# Reading an antibody interface on acylphosphatase

The target is an acylphosphatase from Gammaproteobacteria, a small enzyme that hydrolyses acyl phosphates. The site runs along one of its strands and takes in parts of neighbouring strands, a helix and a loop.

Target sequence: MSDRTVKVVVYGHVQGVGFRYFTMQQADQLGLKGHAINLADGSVEVLASGPRYAVTKLLEWLQQGPRTAQVERIVVDDVPMSLVTERGFRAG

Starting antibody Fv: VH: QVQLQQSGAELARPGASVKLSCKATGYTSTSNEMQWVKQRPGQGMEWIGAINLNKGFTRYTQKFKGKATLTADKSSSTAFMQLRSLASEDSAVYYCAREVFLGGFNRVDYWGQGTTLTVSS VL: QAVVTQESALTTSPGETVTLTCRSSTGAVTSHASANWVQEKPDHLFTGLIGGTTNRAPGVPARFSGSLIGDKAALTITGAQTEDEAIYFCALLSGRYTVFGGGTKLTVL

Numbering is sequential along each chain, with no antibody scheme applied. The target's strand spans Gln70 to Asp78, while Leu59 and Gln63 lie in the helix. Every structure and outcome here is a computed prediction, and none is a measurement. Each variant is built on the running best and compared with it.

## The heavy chain beside the helix

The first variant combines heavy-chain p.Phe101Leu and p.Val108Ile in CDR-H3. Phe101 rests against target Leu59, Gln63, Ile74 and Val76, while Val108 has no steady contact. The pair gives a predicted gain and becomes the running best. Leu101 keeps all those partners except Leu59, Ile108 stays clear of the target, and the heavy-chain Gly103 backbone gains a hydrogen bond to target Arg4. Leucine may fit this largely greasy patch more easily, but either change could be responsible.

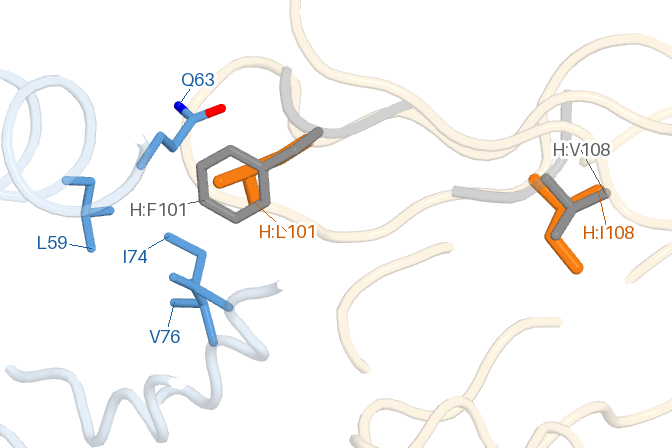
Heavy-chain p.Phe101Leu and p.Val108Ile with target Leu59, Gln63, Ile74 and Val76; close-ups show old side chains in gray, new ones in orange and target residues in blue. Dashes in these pictures mark polar contacts in a single prediction; the text follows the consensus of the predictions, so the two can differ.

Heavy-chain p.Ser31Ala (CDR-H1) comes with light-chain p.Ala33Ile (CDR-L1). The serine hydrogen-bonds to target Gln63, and the alanine grazes target Asp77. Together they are predicted to be harmless, and the running best stays. Both new residues only brush those partners, suggesting that the serine's bond is dispensable.

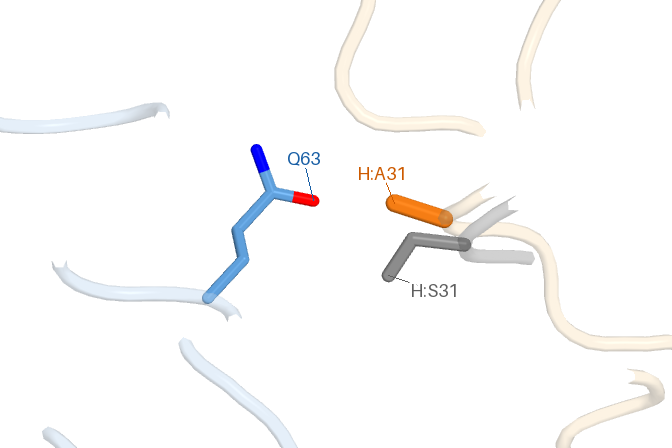
Heavy-chain p.Ser31Ala with target Gln63.

## Heavy-chain loops along the strand

In CDR-H3, heavy-chain p.Phe105Lys and p.Asn106Tyr replace a ring lying against target Arg4 and an amide bonded to the backbone of target Ile74 and Val76. This variant ranks lower. Tyr106 keeps the Ile74 bond and leans on target Arg73, and Lys105 bonds to the Val76 backbone, but heavy-chain Gly104 loses its bond to Arg4. Asparagine can both donate and accept hydrogen bonds, which may make it hard to replace along a strand.

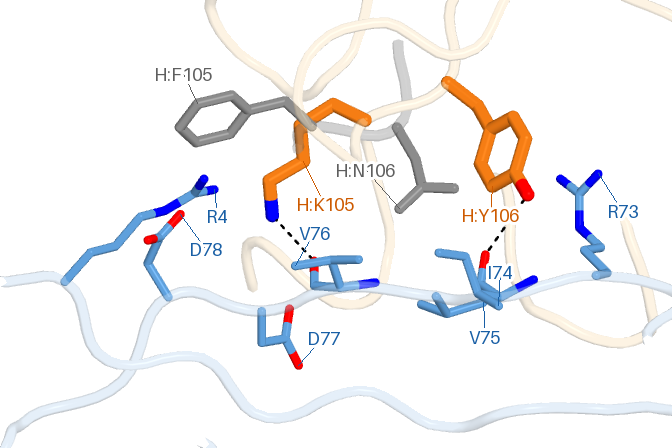
Heavy-chain p.Asn106Tyr and p.Phe105Lys with target Arg4 and Arg73 through Asp78.

Heavy-chain p.Phe57Pro (CDR-H2) accompanies p.Gly103Asp. Phe57 covers target Gln70 and Glu72, and the Gly103 backbone bonds to target Arg4. The result is a predicted loss. Pro57 reaches only Glu72, and Asp103 merely skims Arg4 despite its opposite charge. Either lost contact could matter.

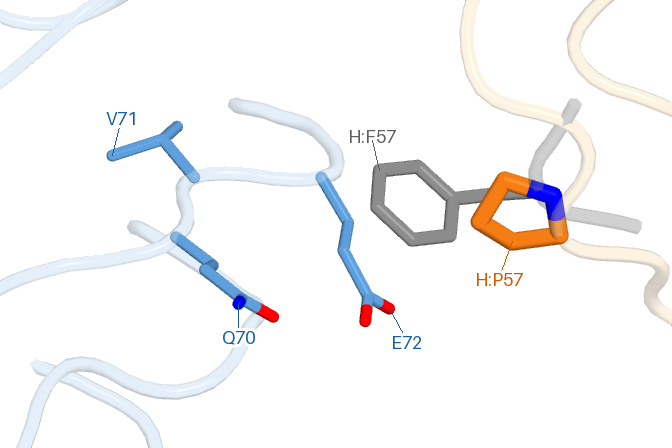
Heavy-chain p.Phe57Pro with target Gln70, Val71 and Glu72.

Heavy-chain p.Gly103Ser alters that Arg4-bonded glycine alone. It ranks level with the running best and is not kept. The bond survives, so a small neutral side chain seems tolerable here.

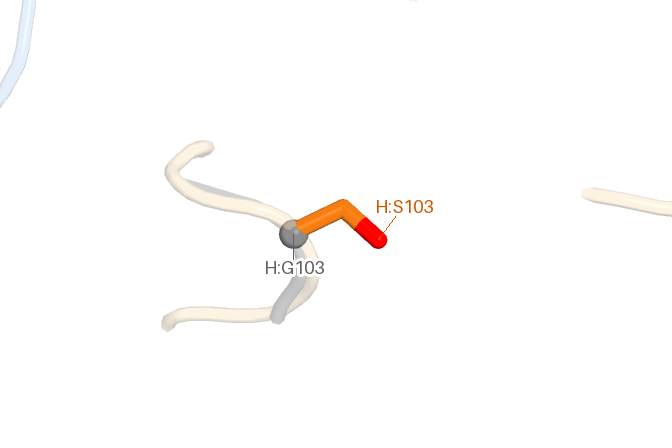
Heavy-chain p.Gly103Ser, with no target residue near enough to draw.

## The light chain's CDR-L3

Light-chain p.Ser94Glu and p.Gly95Gln come together. The Ser94 backbone hydrogen-bonds to target Arg73, and Gly95 lightly touches target Tyr11, Arg73 and Val75. The predicted loss is large. The bond disappears, and both new residues make only glancing contacts. Longer side chains may distort this turn, and Glu94 forms no salt bridge in return.

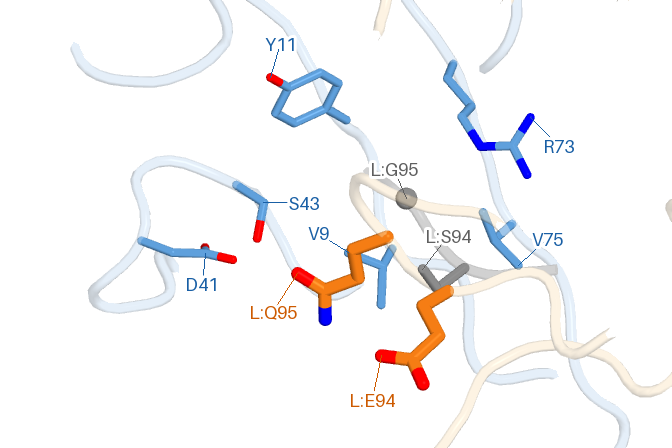
Light-chain p.Gly95Gln and p.Ser94Glu with target Val9, Tyr11, Asp41, Arg73 and Val75.

Light-chain p.Ser94Asn changes only the serine whose backbone holds target Arg73. It is a poorer predicted binder. Yet the bond remains, and light-chain Arg96 gains contact with target Tyr11 and a salt bridge to Asp41. The contacts do not explain the loss.

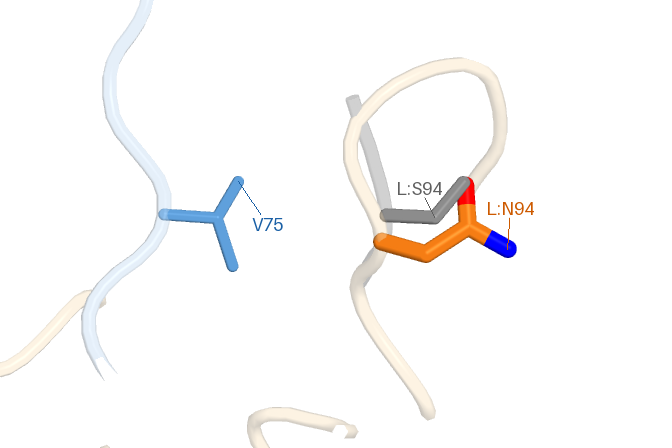
Light-chain p.Ser94Asn with target Val75.

Light-chain p.Gly95Asp and p.Arg96Asn replace the lightly touching glycine and an arginine bonded to the backbone of target Asp41. The pair is expected to hurt. Asn96 lies against target Tyr11 and bonds to it through its own backbone, while Asp95 just grazes Tyr11. Light-chain Ser94 loses its bond to target Arg73, hinting that the turn depends on glycine's flexibility.

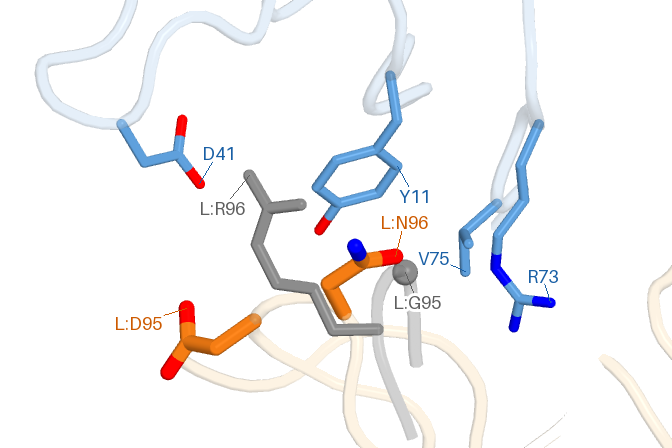
Light-chain p.Arg96Asn and p.Gly95Asp with target Tyr11, Asp41, Arg73 and Val75.

## The body of CDR-H3

Heavy-chain p.Arg107Ser replaces a residue with no steady target contact. The variant ranks higher and becomes the running best. Ser107 has no steady contact either, and heavy-chain Leu101 even loses touch with target Val76, so contacts offer no explanation. A smaller side chain may let the loop settle, or less positive charge may suit a site bearing arginines.

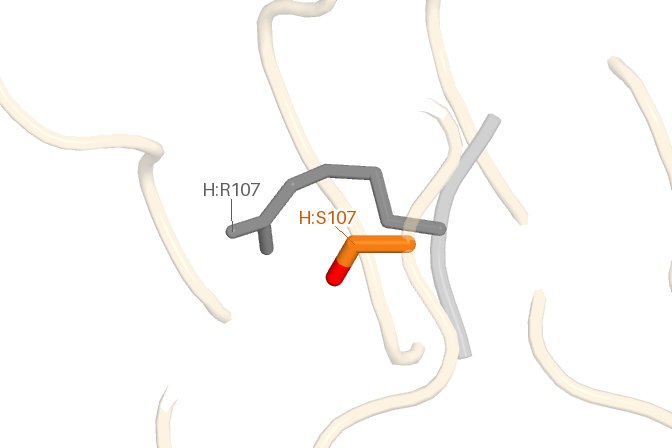
Heavy-chain p.Arg107Ser, with no target residue near enough to draw.

Heavy-chain p.Leu101Phe is paired with p.Ser107Tyr. Leu101 now sits against target Gln63 and Ile74, while Ser107 has no steady partner. This is a much poorer predicted binder. Phe101 regains target Leu59 and Val76, and Tyr107 finds no steady contact. Bulk at either position may strain the loop despite the wider contact.

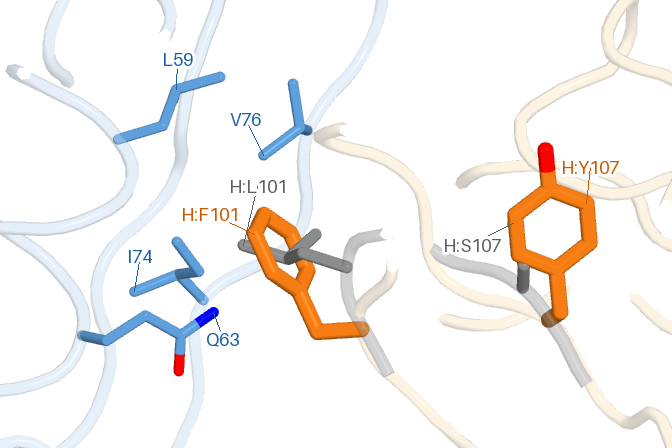
Heavy-chain p.Leu101Phe and p.Ser107Tyr with target Leu59, Gln63, Ile74 and Val76.

Heavy-chain p.Leu101Gln and p.Phe105His put polar groups where leucine meets target Gln63 and Ile74 and phenylalanine meets target Arg4. The combination is predicted to be harmful. Gln101 touches Ile74 and bonds to its backbone, and His105 bonds to target Arg4 and Asp78. These bonds may not repay the cost of stripping water from polar groups.

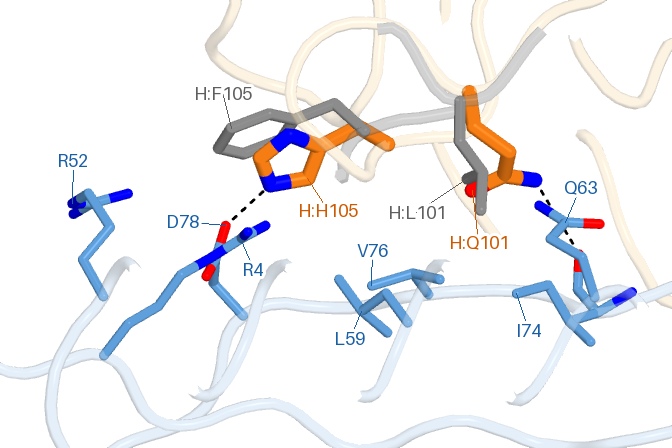
Heavy-chain p.Leu101Gln and p.Phe105His with target Arg4, Gln63, Ile74 and Asp78.

Heavy-chain p.Gly104Thr and p.Asn106Arg alter a glycine whose backbone bonds to target Arg4 and the asparagine holding the backbone of target Ile74 and Val76. The variant ranks far lower. Thr104 bonds to target Arg4 and Asp78, but heavy-chain Gly103 and Phe105 lose Arg4. Arg106 drops the Val76 bond and presses against target Arg73, so repulsion plausibly adds to a disturbed loop.

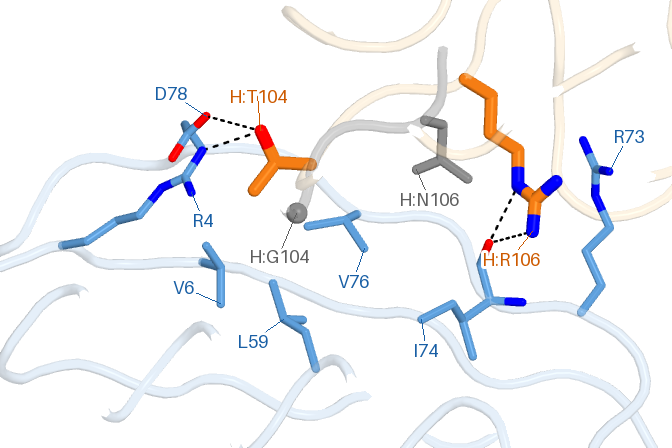
Heavy-chain p.Gly104Thr and p.Asn106Arg with target Arg4, Arg73, Ile74, Val76 and Asp78.

## Around target Glu72 and Arg73

Heavy-chain p.Glu33Tyr, in CDR-H1, replaces a salt-bridge partner of target Arg73. A large predicted loss follows. Tyr33 lies against target Glu72 instead, heavy-chain Phe57 loses Glu72, and light-chain Ser94 loses its Arg73 bond. Heavy-chain Lys55 switches from the backbone of target Val71 to that of Gln64. The salt bridge therefore seems to organise the surrounding contacts.

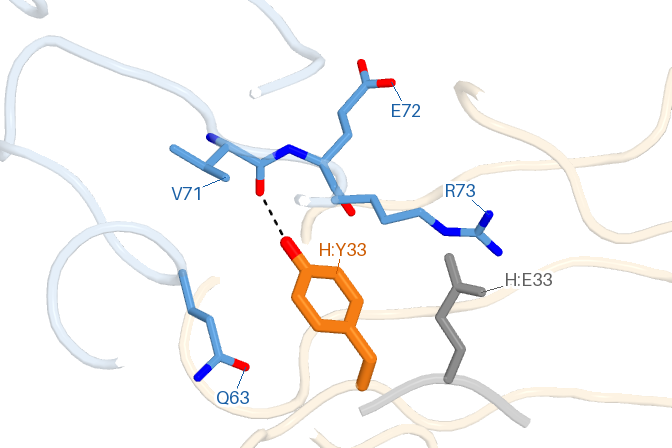
Heavy-chain p.Glu33Tyr with target Gln63, Val71, Glu72 and Arg73.

Heavy-chain p.Asn52Tyr (CDR-H2) joins p.Leu101His. Asn52 grazes target Glu72, and Leu101 contacts target Gln63 and Ile74. The pair is expected to hurt badly. Tyr52 only brushes Gln63 and Glu72, and His101 keeps just Ile74. Heavy-chain Lys55 and Phe105 lose target Val71 and Arg4 respectively, suggesting that one or both rings shift the fit.

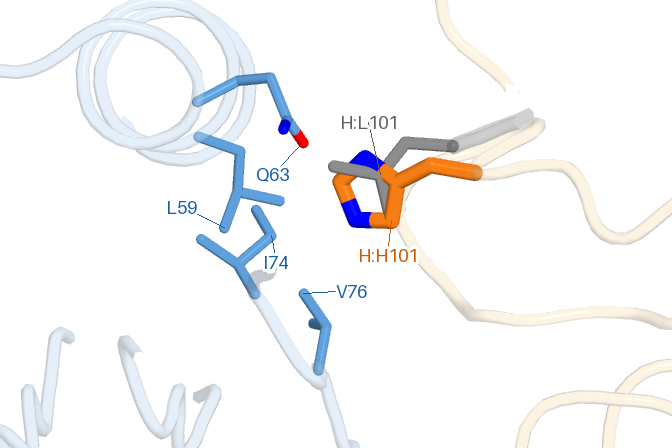
Heavy-chain p.Leu101His with target Leu59, Gln63, Ile74 and Val76.

## The strand from target Val75 to Asp78

Heavy-chain p.Phe105His returns, now with light-chain p.Leu93Phe in CDR-L3. Phe105 rests on target Arg4, and Leu93 skims target Arg73 and Val75. This variant ranks lower. His105 again bonds to target Arg4 and Asp78, and Phe93 settles against Val75. However, the backbone bonds from heavy-chain Gly103 to Arg4 and light-chain Ser94 to Arg73 vanish, perhaps outweighing the additions.

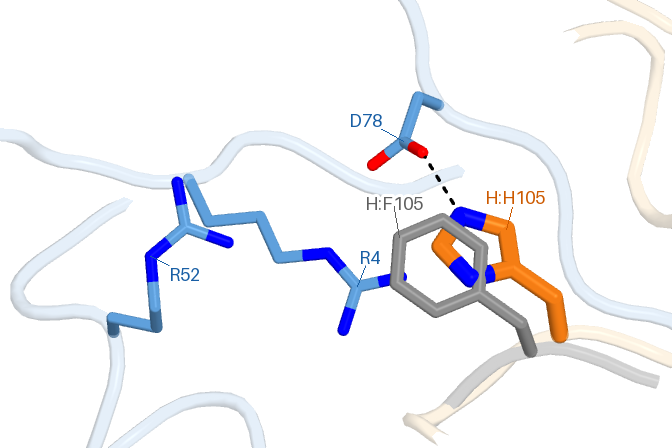
Heavy-chain p.Phe105His with target Arg4, Arg52 and Asp78.

Heavy-chain p.Ser31Asp and p.Phe105Leu change residues lying against target Gln63 and Arg4 respectively. The pair is predicted to be helpful and becomes the running best. Asp31 keeps Gln63, while Leu105 moves onto target Val76 and Asp77, and heavy-chain Gly104 loses its Arg4 bond. Leucine against valine is a plausible hydrophobic match, though the added negative charge could also contribute.

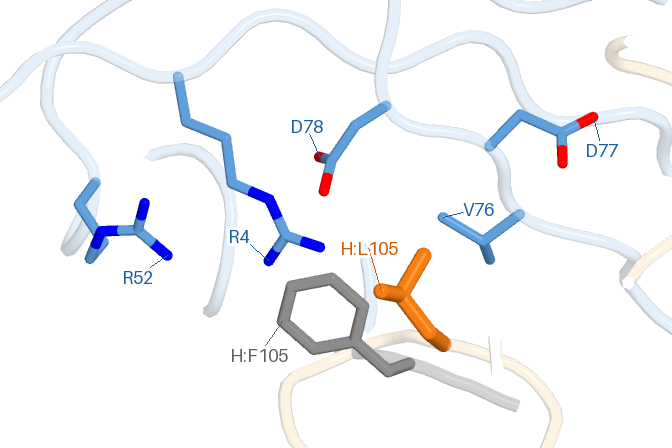
Heavy-chain p.Phe105Leu with target Arg4, Val76, Asp77 and Asp78.

## The rim around target Arg73

Light-chain p.Leu93Asp puts an acid where leucine lightly touches target Arg73 and Val75. It ranks far lower. Asp93 forms a salt bridge with Arg73, but light-chain Ser94 loses its backbone bond, as it does beside Phe93. Heavy-chain Glu33 and Glu99 already pair with this arginine in the starting design, so another acid may add little while unsettling the turn.

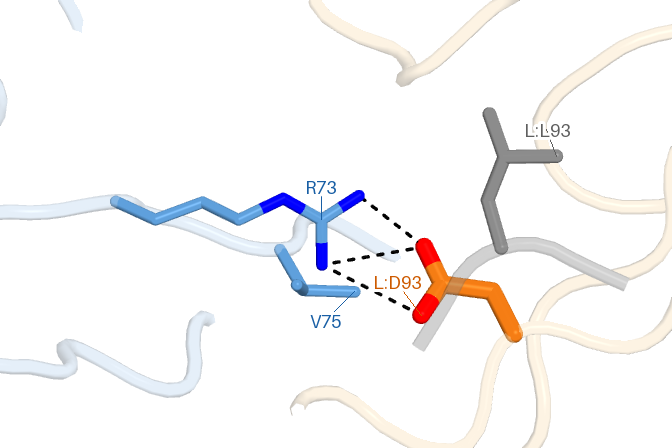
Light-chain p.Leu93Asp with target Arg73 and Val75.

Heavy-chain p.Asn52His changes the asparagine that grazes target Glu72. Predicted binding is about the same, and the running best stands. His52 makes similarly faint contact, so this position seems to accept a modest polar ring.

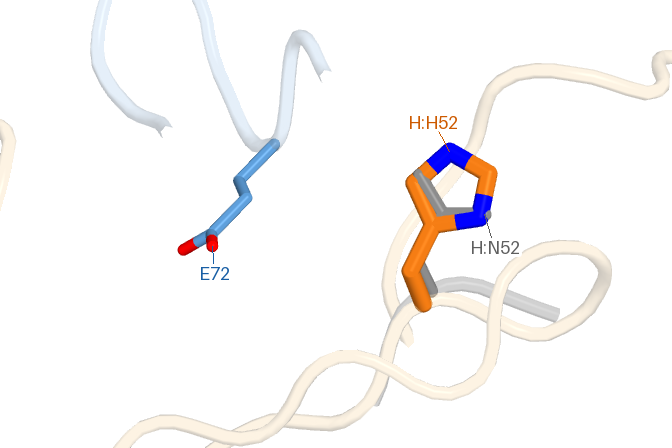
Heavy-chain p.Asn52His with target Glu72.

## The assembled interface

The overall best carries heavy-chain p.Ser31Asp, p.Phe101Leu, p.Phe105Leu, p.Arg107Ser and p.Val108Ile, with the light chain unchanged. It ranks far higher than the start, and its interface is predicted with confidence.

Final sequence: VH: QVQLQQSGAELARPGASVKLSCKATGYTSTDNEMQWVKQRPGQGMEWIGAINLNKGFTRYTQKFKGKATLTADKSSSTAFMQLRSLASEDSAVYYCAREVLLGGLNSIDYWGQGTTLTVSS VL: QAVVTQESALTTSPGETVTLTCRSSTGAVTSHASANWVQEKPDHLFTGLIGGTTNRAPGVPARFSGSLIGDKAALTITGAQTEDEAIYFCALLSGRYTVFGGGTKLTVL

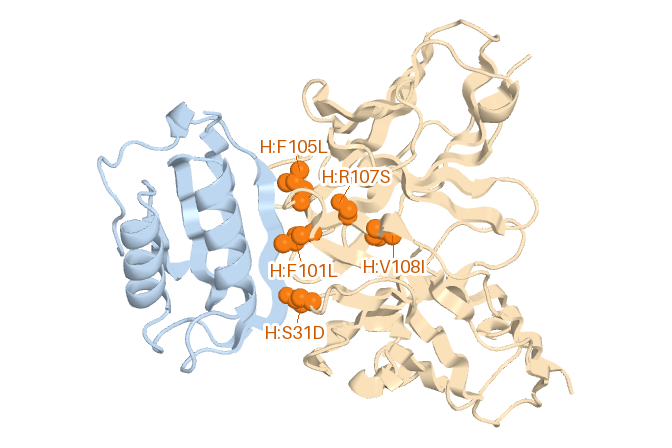
The whole final complex, with the target pale blue, the binder pale orange and side chains that differ from the start as orange spheres.

## What this target wants

The predictions favor holding target Arg73 with the acids at heavy-chain 33 and 99 and the backbone of light-chain Ser94. Of the two acids, only Glu33 is tested directly. Along the strand, they favor heavy-chain Asn106 bonding to the backbone of target Ile74 and Val76, with heavy-chain Lys55 at the Val71 backbone and Phe57 against Glu72.

They also favor leucine at heavy-chain 101, against target Gln63, Ile74 and Val76, and at 105, against Val76 and Asp77, though both leucines arrive in paired changes. Small residues suit heavy-chain 103, whose backbone holds target Arg4, and 107, which has no steady contact. Heavy-chain 31 appears tolerant.

The predictions disfavor larger side chains at light-chain 94 and 95 and an extra acid at light-chain 93. Variants with polar replacements at heavy-chain 101 or 105, or bulky ones at 106, also rank lower, although none isolates those changes. Throughout, a new hydrogen bond or salt bridge is no assurance of a predicted gain, especially when it displaces an existing backbone bond.